# An antibody Fv against a bacterial XRE-family regulator

The target, a bacterial transcriptional regulator of the XRE family: MSTKNQALIQFGGRVKLARKNKGLSQEELASKASLHRTYIGMIERAEKNITLINMMKIAKALDVKLIELLEFVDNGK

The starting Fv, with its heavy and light variable domains: VH: QVQLVQSGAEVKKPGASVKVSCKASGYSSPADSMNWVRQAPGQGLEWMGEIDFEDDFAYYDEKFQGRVTMTRDTSISTAYMELSRLRSDDTAVYYCARITYLPKSSSVYWGQGTTVTVSS VL: DIQMTQSPSFLSASVGDRVTITCRASQSVKIYLAWYQQKPEKAPKRLIYKASNLDSGVPSRFSGSGSGTEFTLTISSLQPEDFATYYCQQVYSVIKTFGQGTKLEIK

Modelled complex:
Amino acid sequence: MSTKNQALIQFGGRVKLARKNKGLSQEELASKASLHRTYIGMIERAEKNITLINMMKIAKALDVKLIELLEFVDNGK
Amino acid sequence: QVQLVQSGAEVKKPGASVKVSCKASGYSSPADSMNWVRQAPGQGLEWMGEIDFEDDFAYYDEKFQGRVTMTRDTSISTAYMELSRLRSDDTAVYYCARITYLPKSSSVYWGQGTTVTVSS
Amino acid sequence: DIQMTQSPSFLSASVGDRVTITCRASQSVKIYLAWYQQKPEKAPKRLIYKASNLDSGVPSRFSGSGSGTEFTLTISSLQPEDFATYYCQQVYSVIKTFGQGTKLEIK
Repeated sequence: MSTKNQALIQFGGRVKLARKNKGLSQEELASKASLHRTYIGMIERAEKNITLINMMKIAKALDVKLIELLEFVDNGK
Repeated sequence: QVQLVQSGAEVKKPGASVKVSCKASGYSSPADSMNWVRQAPGQGLEWMGEIDFEDDFAYYDEKFQGRVTMTRDTSISTAYMELSRLRSDDTAVYYCARITYLPKSSSVYWGQGTTVTVSS
Repeated sequence: DIQMTQSPSFLSASVGDRVTITCRASQSVKIYLAWYQQKPEKAPKRLIYKASNLDSGVPSRFSGSGSGTEFTLTISSLQPEDFATYYCQQVYSVIKTFGQGTKLEIK
């Protein structure tokens, strides 16, 4: 198990919270974002270093601005 | 309705570990989470972390990262918080708090608290 | 961590008074703020969630308002059973944080 970066933990947690607030399963979010369900799970658990393009796909699928998912990745600065 | 019963008080020496249990009666859901909150004598509430019941992933406050582990055993409806390398300033009452998410609201259920005393 | 600062730290008031406690966040938490009441030797009890929603069974004299970085808890007519310590908590970040508390004493 790889060491998890705090920025990835913050981002993945924000994705999870936004997804749950929209009432979406991981599978539903993956479908909306054109990503695999297992990838969504890994992102939420901070197991993958996500690319900017995939961040944008997720933000669009959640109907939120990307900045909202990034608010705390650098301790809010 | 959910009732949470925590394990009994513990006295520990510096450097030891403590594992507090929180047993739930009643319903549970993948949408639930178990939070752990501590309170040192005469002090305010301090959030330590939570374990998400959907995927058993835990989030920890930076202050406890590397010393705390939150787990659960679904077969006995019990969550655990283990804090290692104890110091005297870890003396506190430790609470478990379960959040149950509902479509338009949420519910919060608290355990009775577990006193952990760390003294040399 | 998002820092939550409550004001005042201590408050003394009489039964029947209107009491207001404020909570400030170091950065926006939108509406994701809860208020807790804790009596001595007891676990906390949530009063308010999402800044302004009253929990089930909480008396209507309690109300919450605010968004972003500034929030208030108001008790419109203080009762003897409201003697307690009150905490705000932001739940917007995956890392939750409590304010330092406001101890309310009844004269």

Binder residues are marked heavy or light, and all others belong to the target. Numbering is sequential along each chain. Computation, not experiment, supplies every structure and binding outcome here.

The site is largely helical and rich in basic side chains. In the starting model, CDR-H2 meets K16, R19, K20 and R45, while CDR-L3 lies against G13, R14, L17, E71 and F72. Each mutant is compared with the template, the best design so far, and a mutation is carried forward only if predicted binding improves.

## CDR-H2 and the basic patch

Heavy F57Y adds a hydroxyl to a ring that rests on K4 and R45. In silico, the mutant's affinity is on par with the template's. The tyrosine keeps R45 but leaves K4. Small gains elsewhere, including a salt bridge from heavy D55 to R45, may be offset by that loss and by heavy Y59 leaving I9.

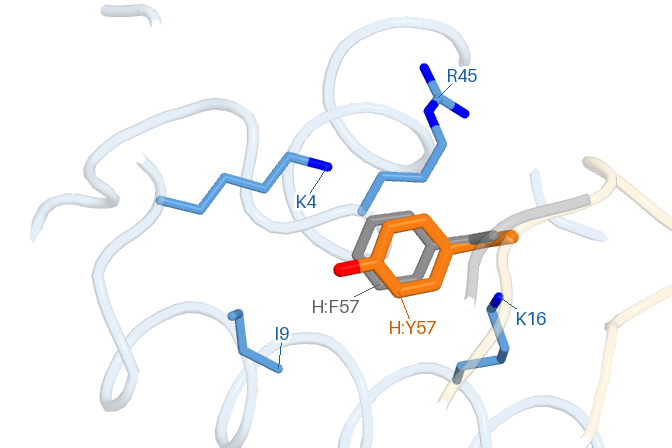
Heavy F57Y, with the old side chain in gray, the new one in orange, and target K4, I9, K16 and R45 in blue. The close-ups each come from a single predicted structure, whose polar contacts are dashed; the text goes by what most predictions agree on, which may be fewer bonds.

Heavy E54Y replaces a glutamate that forms salt bridges with R19 and K20 and lies near the like-charged E44. Here, predicted binding gets worse. The model cannot place this mutant with confidence, so its contacts are unknown, though the loss of charge pairing is a plausible cause.

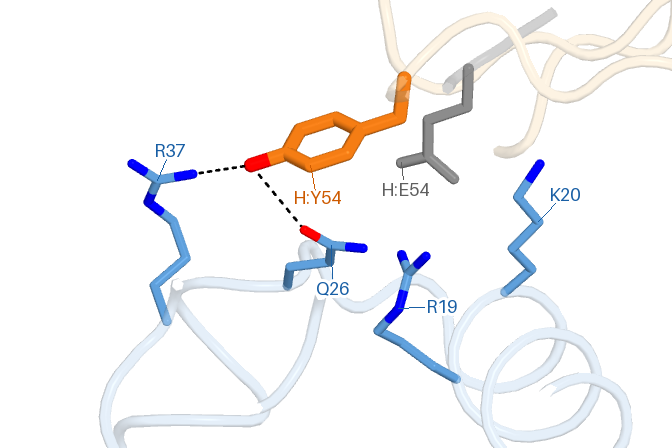
Heavy E54Y, shown with target R19, K20, Q26 and R37.

## CDR-H3 and CDR-H1

Heavy L102G removes a CDR-H3 side chain that has no consistent contact with the target. After this mutation, the Fv is expected to bind as before. Glycine also finds no partner, although heavy Y101 now rests on K20. The leucine apparently contributes little.

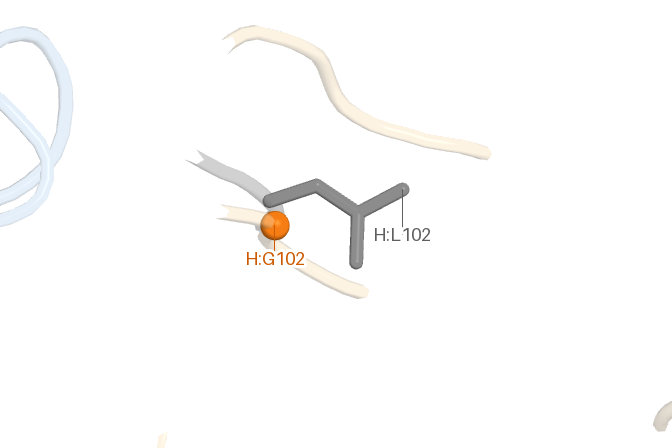
Heavy L102G, with the old binder laid onto the new pose and no target residue near enough to draw.

Heavy A31T puts a branched, polar side chain in CDR-H1, where alanine makes no lasting contact. Modelled binding surpasses that of the template, and the mutation is kept. The pose shifts, with threonine lying against L24 and S25 and making a backbone hydrogen bond to K20. Heavy E54 gains a hydrogen bond to the Q26 backbone, and both it and heavy D55 move clear of E44, the latter giving up its salt bridge to K16. Added packing and reduced repulsion probably both help.

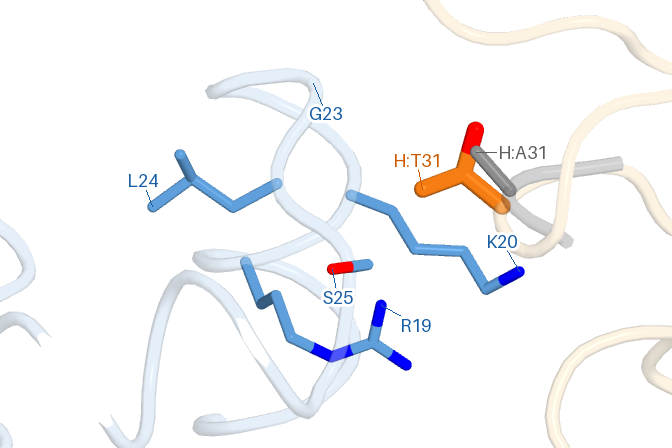
Heavy A31T beside target R19, K20, G23, L24 and S25, with the old binder laid onto the new pose.

## The target from K16 to G23

Heavy P103D replaces a CDR-H3 proline that grazes N21, K22 and G23. Computed affinity declines relative to the template. Aspartate finds no stable partner, and the pose shifts: heavy T31 and heavy E54 lose their hydrogen bonds to K20 and Q26, and the CDR-H2 acids return toward E44. The cost seems to lie in undoing much of the arrangement that came with heavy T31.

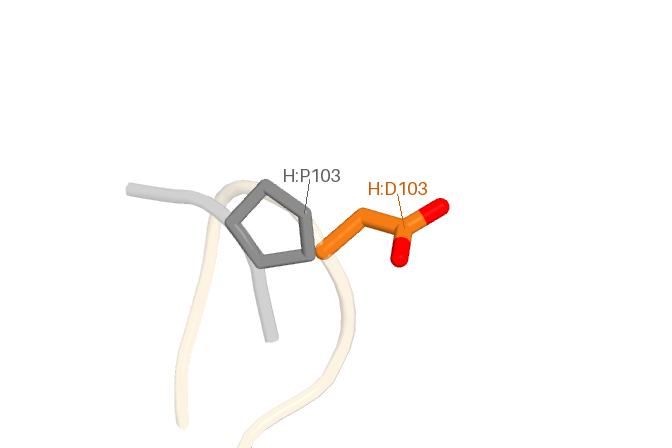
Heavy P103D, with the old binder laid onto the new pose and no target residue within drawing range.

Heavy P103K puts lysine in place of the same lightly engaged proline. Predicted binding stays where it was. Lysine brushes N21 through L24 and leaves the other contacts intact, which suggests that a flexible side chain can fit here without adding much.

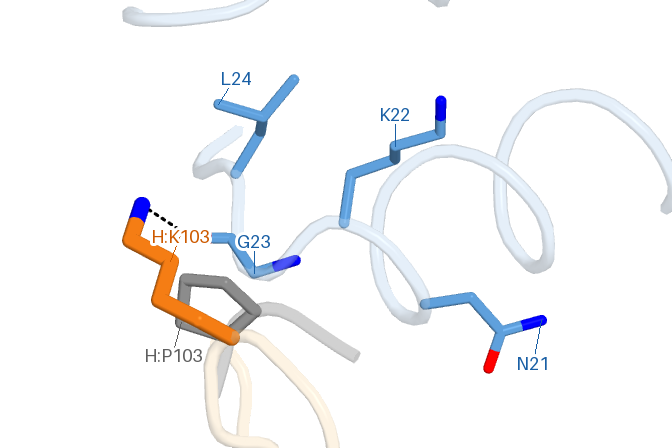
Heavy P103K beside target N21, K22, G23 and L24.

Heavy E50K reverses the charge of a CDR-H2 residue that forms a salt bridge with K16 in the template. After the change, the Fv is predicted to bind more loosely. The new lysine holds no part of the target, and in the shifted pose heavy E54 leaves S25 and Q26 and, with heavy D55, approaches E44. Depriving K16 of an acidic partner is the likely trigger.

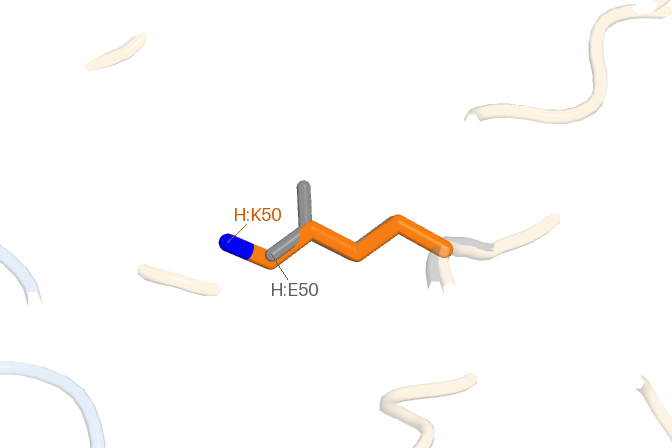
Heavy E50K, with the old binder laid onto the new pose and no target residue close enough to show.

Heavy K104G removes the side chain of a CDR-H3 residue whose backbone hydrogen-bonds to that of N21. Computed binding exceeds that of the template, so this mutation joins heavy A31T. The backbone bond survives, heavy P103 settles against K22, and light K50 gains a hydrogen bond to N21. Glycine may let the loop fit more closely, and shedding a positive charge near a basic surface may also help.

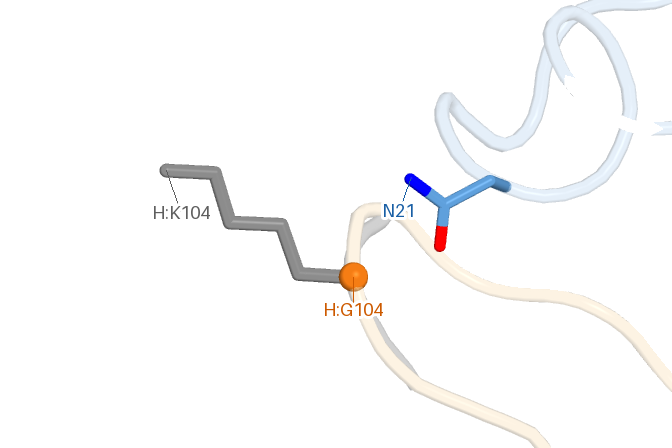
Heavy K104G beside target N21.

Heavy P103W substitutes a large aromatic residue for the proline, which now rests on K22. In silico, affinity falls far below the template's. Tryptophan makes no persistent contact, heavy T31 leaves S25, heavy E50 loses K16, and heavy D55 moves toward K16 and E44. Together with the aspartate and lysine mutants, this suggests that the position tolerates change only if the neighbouring contacts survive.

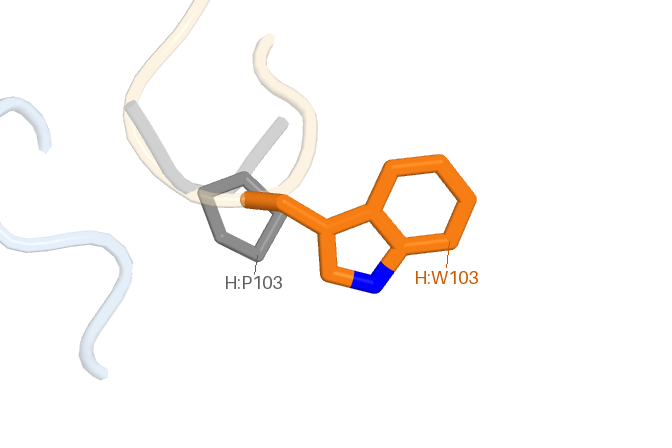
Heavy P103W, with the old binder laid onto the new pose and no target residue near enough to draw.

## Aromatic rings at R45 and R14

Heavy F57Y is now made on the heavy A31T/K104G template, where phenylalanine touches only R45. This time, predicted binding gets better, and the mutation is retained. Tyrosine stays on R45 and hydrogen-bonds to K4. Across the interface, light Y32 and light Y92 take over L17 from light V94. The same mutation was neutral earlier and lacked the K4 bond, so the intervening changes may have brought the hydroxyl within reach.

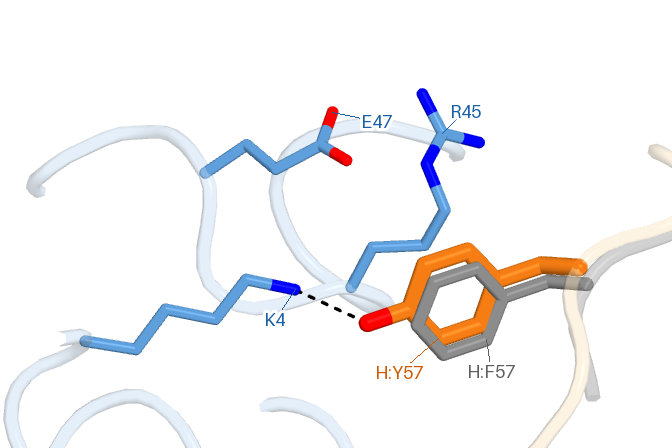
Heavy F57Y, shown with target K4, R45 and E47.

Light Y92K replaces a CDR-L3 tyrosine that lies against R14, L17 and F72, hydrogen-bonds to E71 and makes a backbone hydrogen bond to R14. After this mutation, the Fv is expected to bind far more loosely. Lysine keeps the backbone bond and still touches R14 and F72, but loses L17 and E71. It also sets a positive charge beside R14, which probably compounds the loss of the ring.

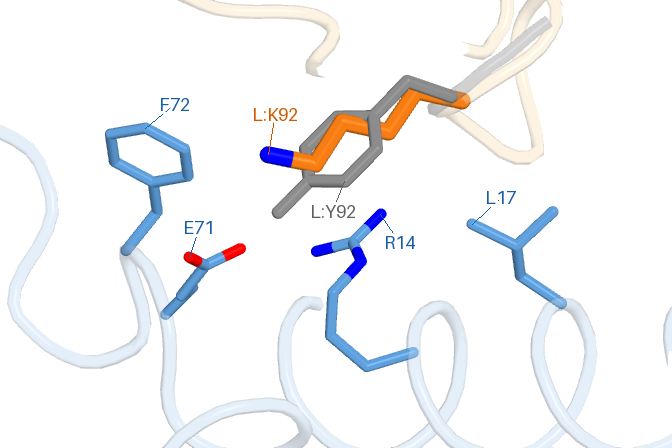
Light Y92K among target R14, L17, E71 and F72.

## Around K20 and F72

Heavy D32Q neutralizes and lengthens a CDR-H1 aspartate that only skims K20. Modelled binding trails that of the template by a wide margin. Glutamine skims K20 too, while heavy T31 leaves S25, light Y92 leaves L17, and heavy D55 gains a bond to Q26 but nears E44. The direct contacts do not explain so large an effect; the aspartate may act through longer-range attraction or by shaping its loop.

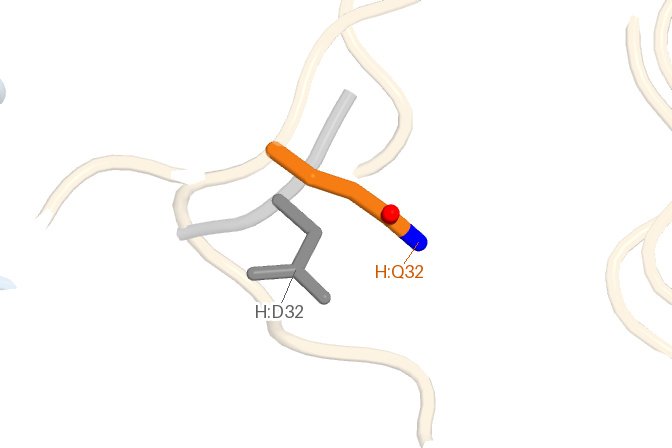
Heavy D32Q, with no target residue close enough to show.

Light Q27S shortens a CDR-L1 side chain in glancing contact with F72. Computed affinity is about level with the template's. Serine makes no regular contact, and light Y92 loses its hold on E71 and F72, suggesting that this edge of the site matters relatively little.

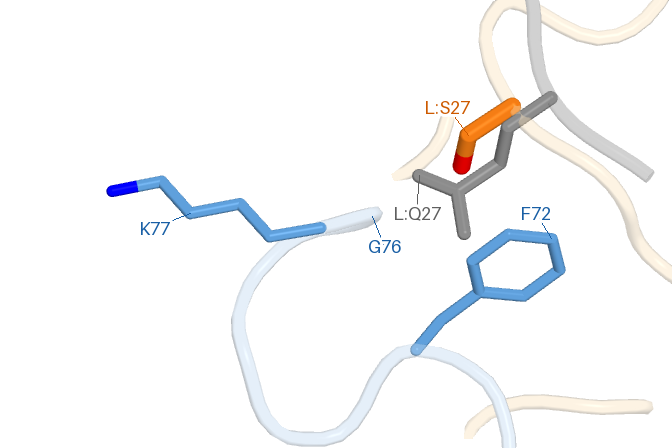
Light Q27S, shown with target F72, G76 and K77.

Heavy D32K reverses the charge of the aspartate at the fringe of K20. Predicted binding gets much worse. No reliable pose emerges, so new contacts cannot be described. Since glutamine and lysine both fare badly, the position seems to need the negative charge or compact shape of aspartate.

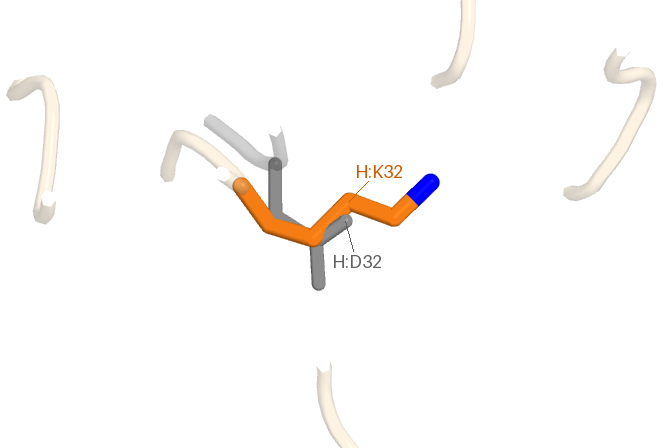
Heavy D32K, with the mutant laid onto the template's pose and no target residue within drawing range.

## Between K16 and K20

Heavy D52E adds a methylene to a CDR-H2 acid that forms salt bridges with K16 and K20 and sits near E44. After this mutation, the Fv is predicted to bind more tightly, and the mutant becomes the template. Glutamate keeps those bridges, lies against K16 and is clear of E44. Heavy E54 loses R19 and bonds to the backbone of E27 despite their like charges, heavy D55 bonds to Q26, and light Y92 loses its bond to E71. The extra reach plausibly preserves the attraction with less repulsion from E44.

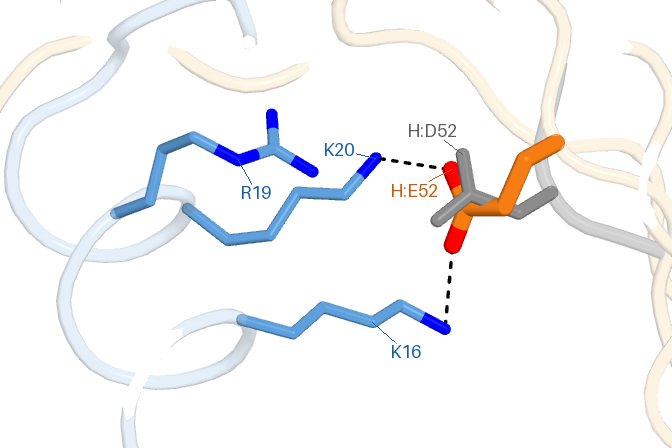
Heavy D52E beside target K16, R19 and K20.

## The interface as a whole

The best design carries heavy A31T/D52E/F57Y/K104G with an unchanged light chain. It is predicted to bind far better than the starting Fv, and its interface is modelled with confidence.

Its sequence: VH: QVQLVQSGAEVKKPGASVKVSCKASGYSSPTDSMNWVRQAPGQGLEWMGEIEFEDDYAYYDEKFQGRVTMTRDTSISTAYMELSRLRSDDTAVYYCARITYLPGSSSVYWGQGTTVTVSS VL: DIQMTQSPSFLSASVGDRVTITCRASQSVKIYLAWYQQKPEKAPKRLIYKASNLDSGVPSRFSGSGSGTEFTLTISSLQPEDFATYYCQQVYSVIKTFGQGTKLEIK

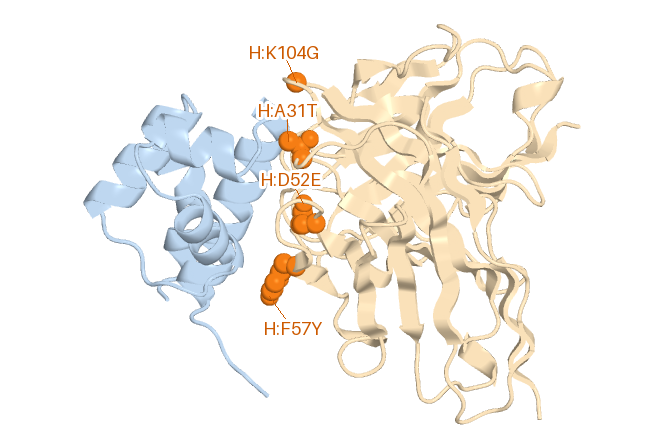
The final complex, with the target in pale blue, the binder in pale orange, and side chains that differ from the start as orange spheres.

The predictions favor an acidic CDR-H2 facing the target's basic residues: heavy E50 at K16, heavy E52 at K16 and K20, and heavy D55 at R45, with heavy E54 bonding to the backbone of Q26 and E27. They also favor keeping aspartate at heavy 32, despite its slight contact.

Around these charges, the models prefer threonine at heavy 31 against L24 and S25, and glycine at heavy 104 by N21, with heavy P103 resting on K22. Tyrosine suits light 92, over R14 and L17, and heavy 57, where it covers R45 and can reach K4. The changes to avoid are lysine at heavy 32, heavy 50 or light 92, loss of the acid at heavy 32 or heavy 54, and aspartate or tryptophan at heavy 103. More broadly, the predictions tend to favor acids that reach the target's lysines while staying clear of E44.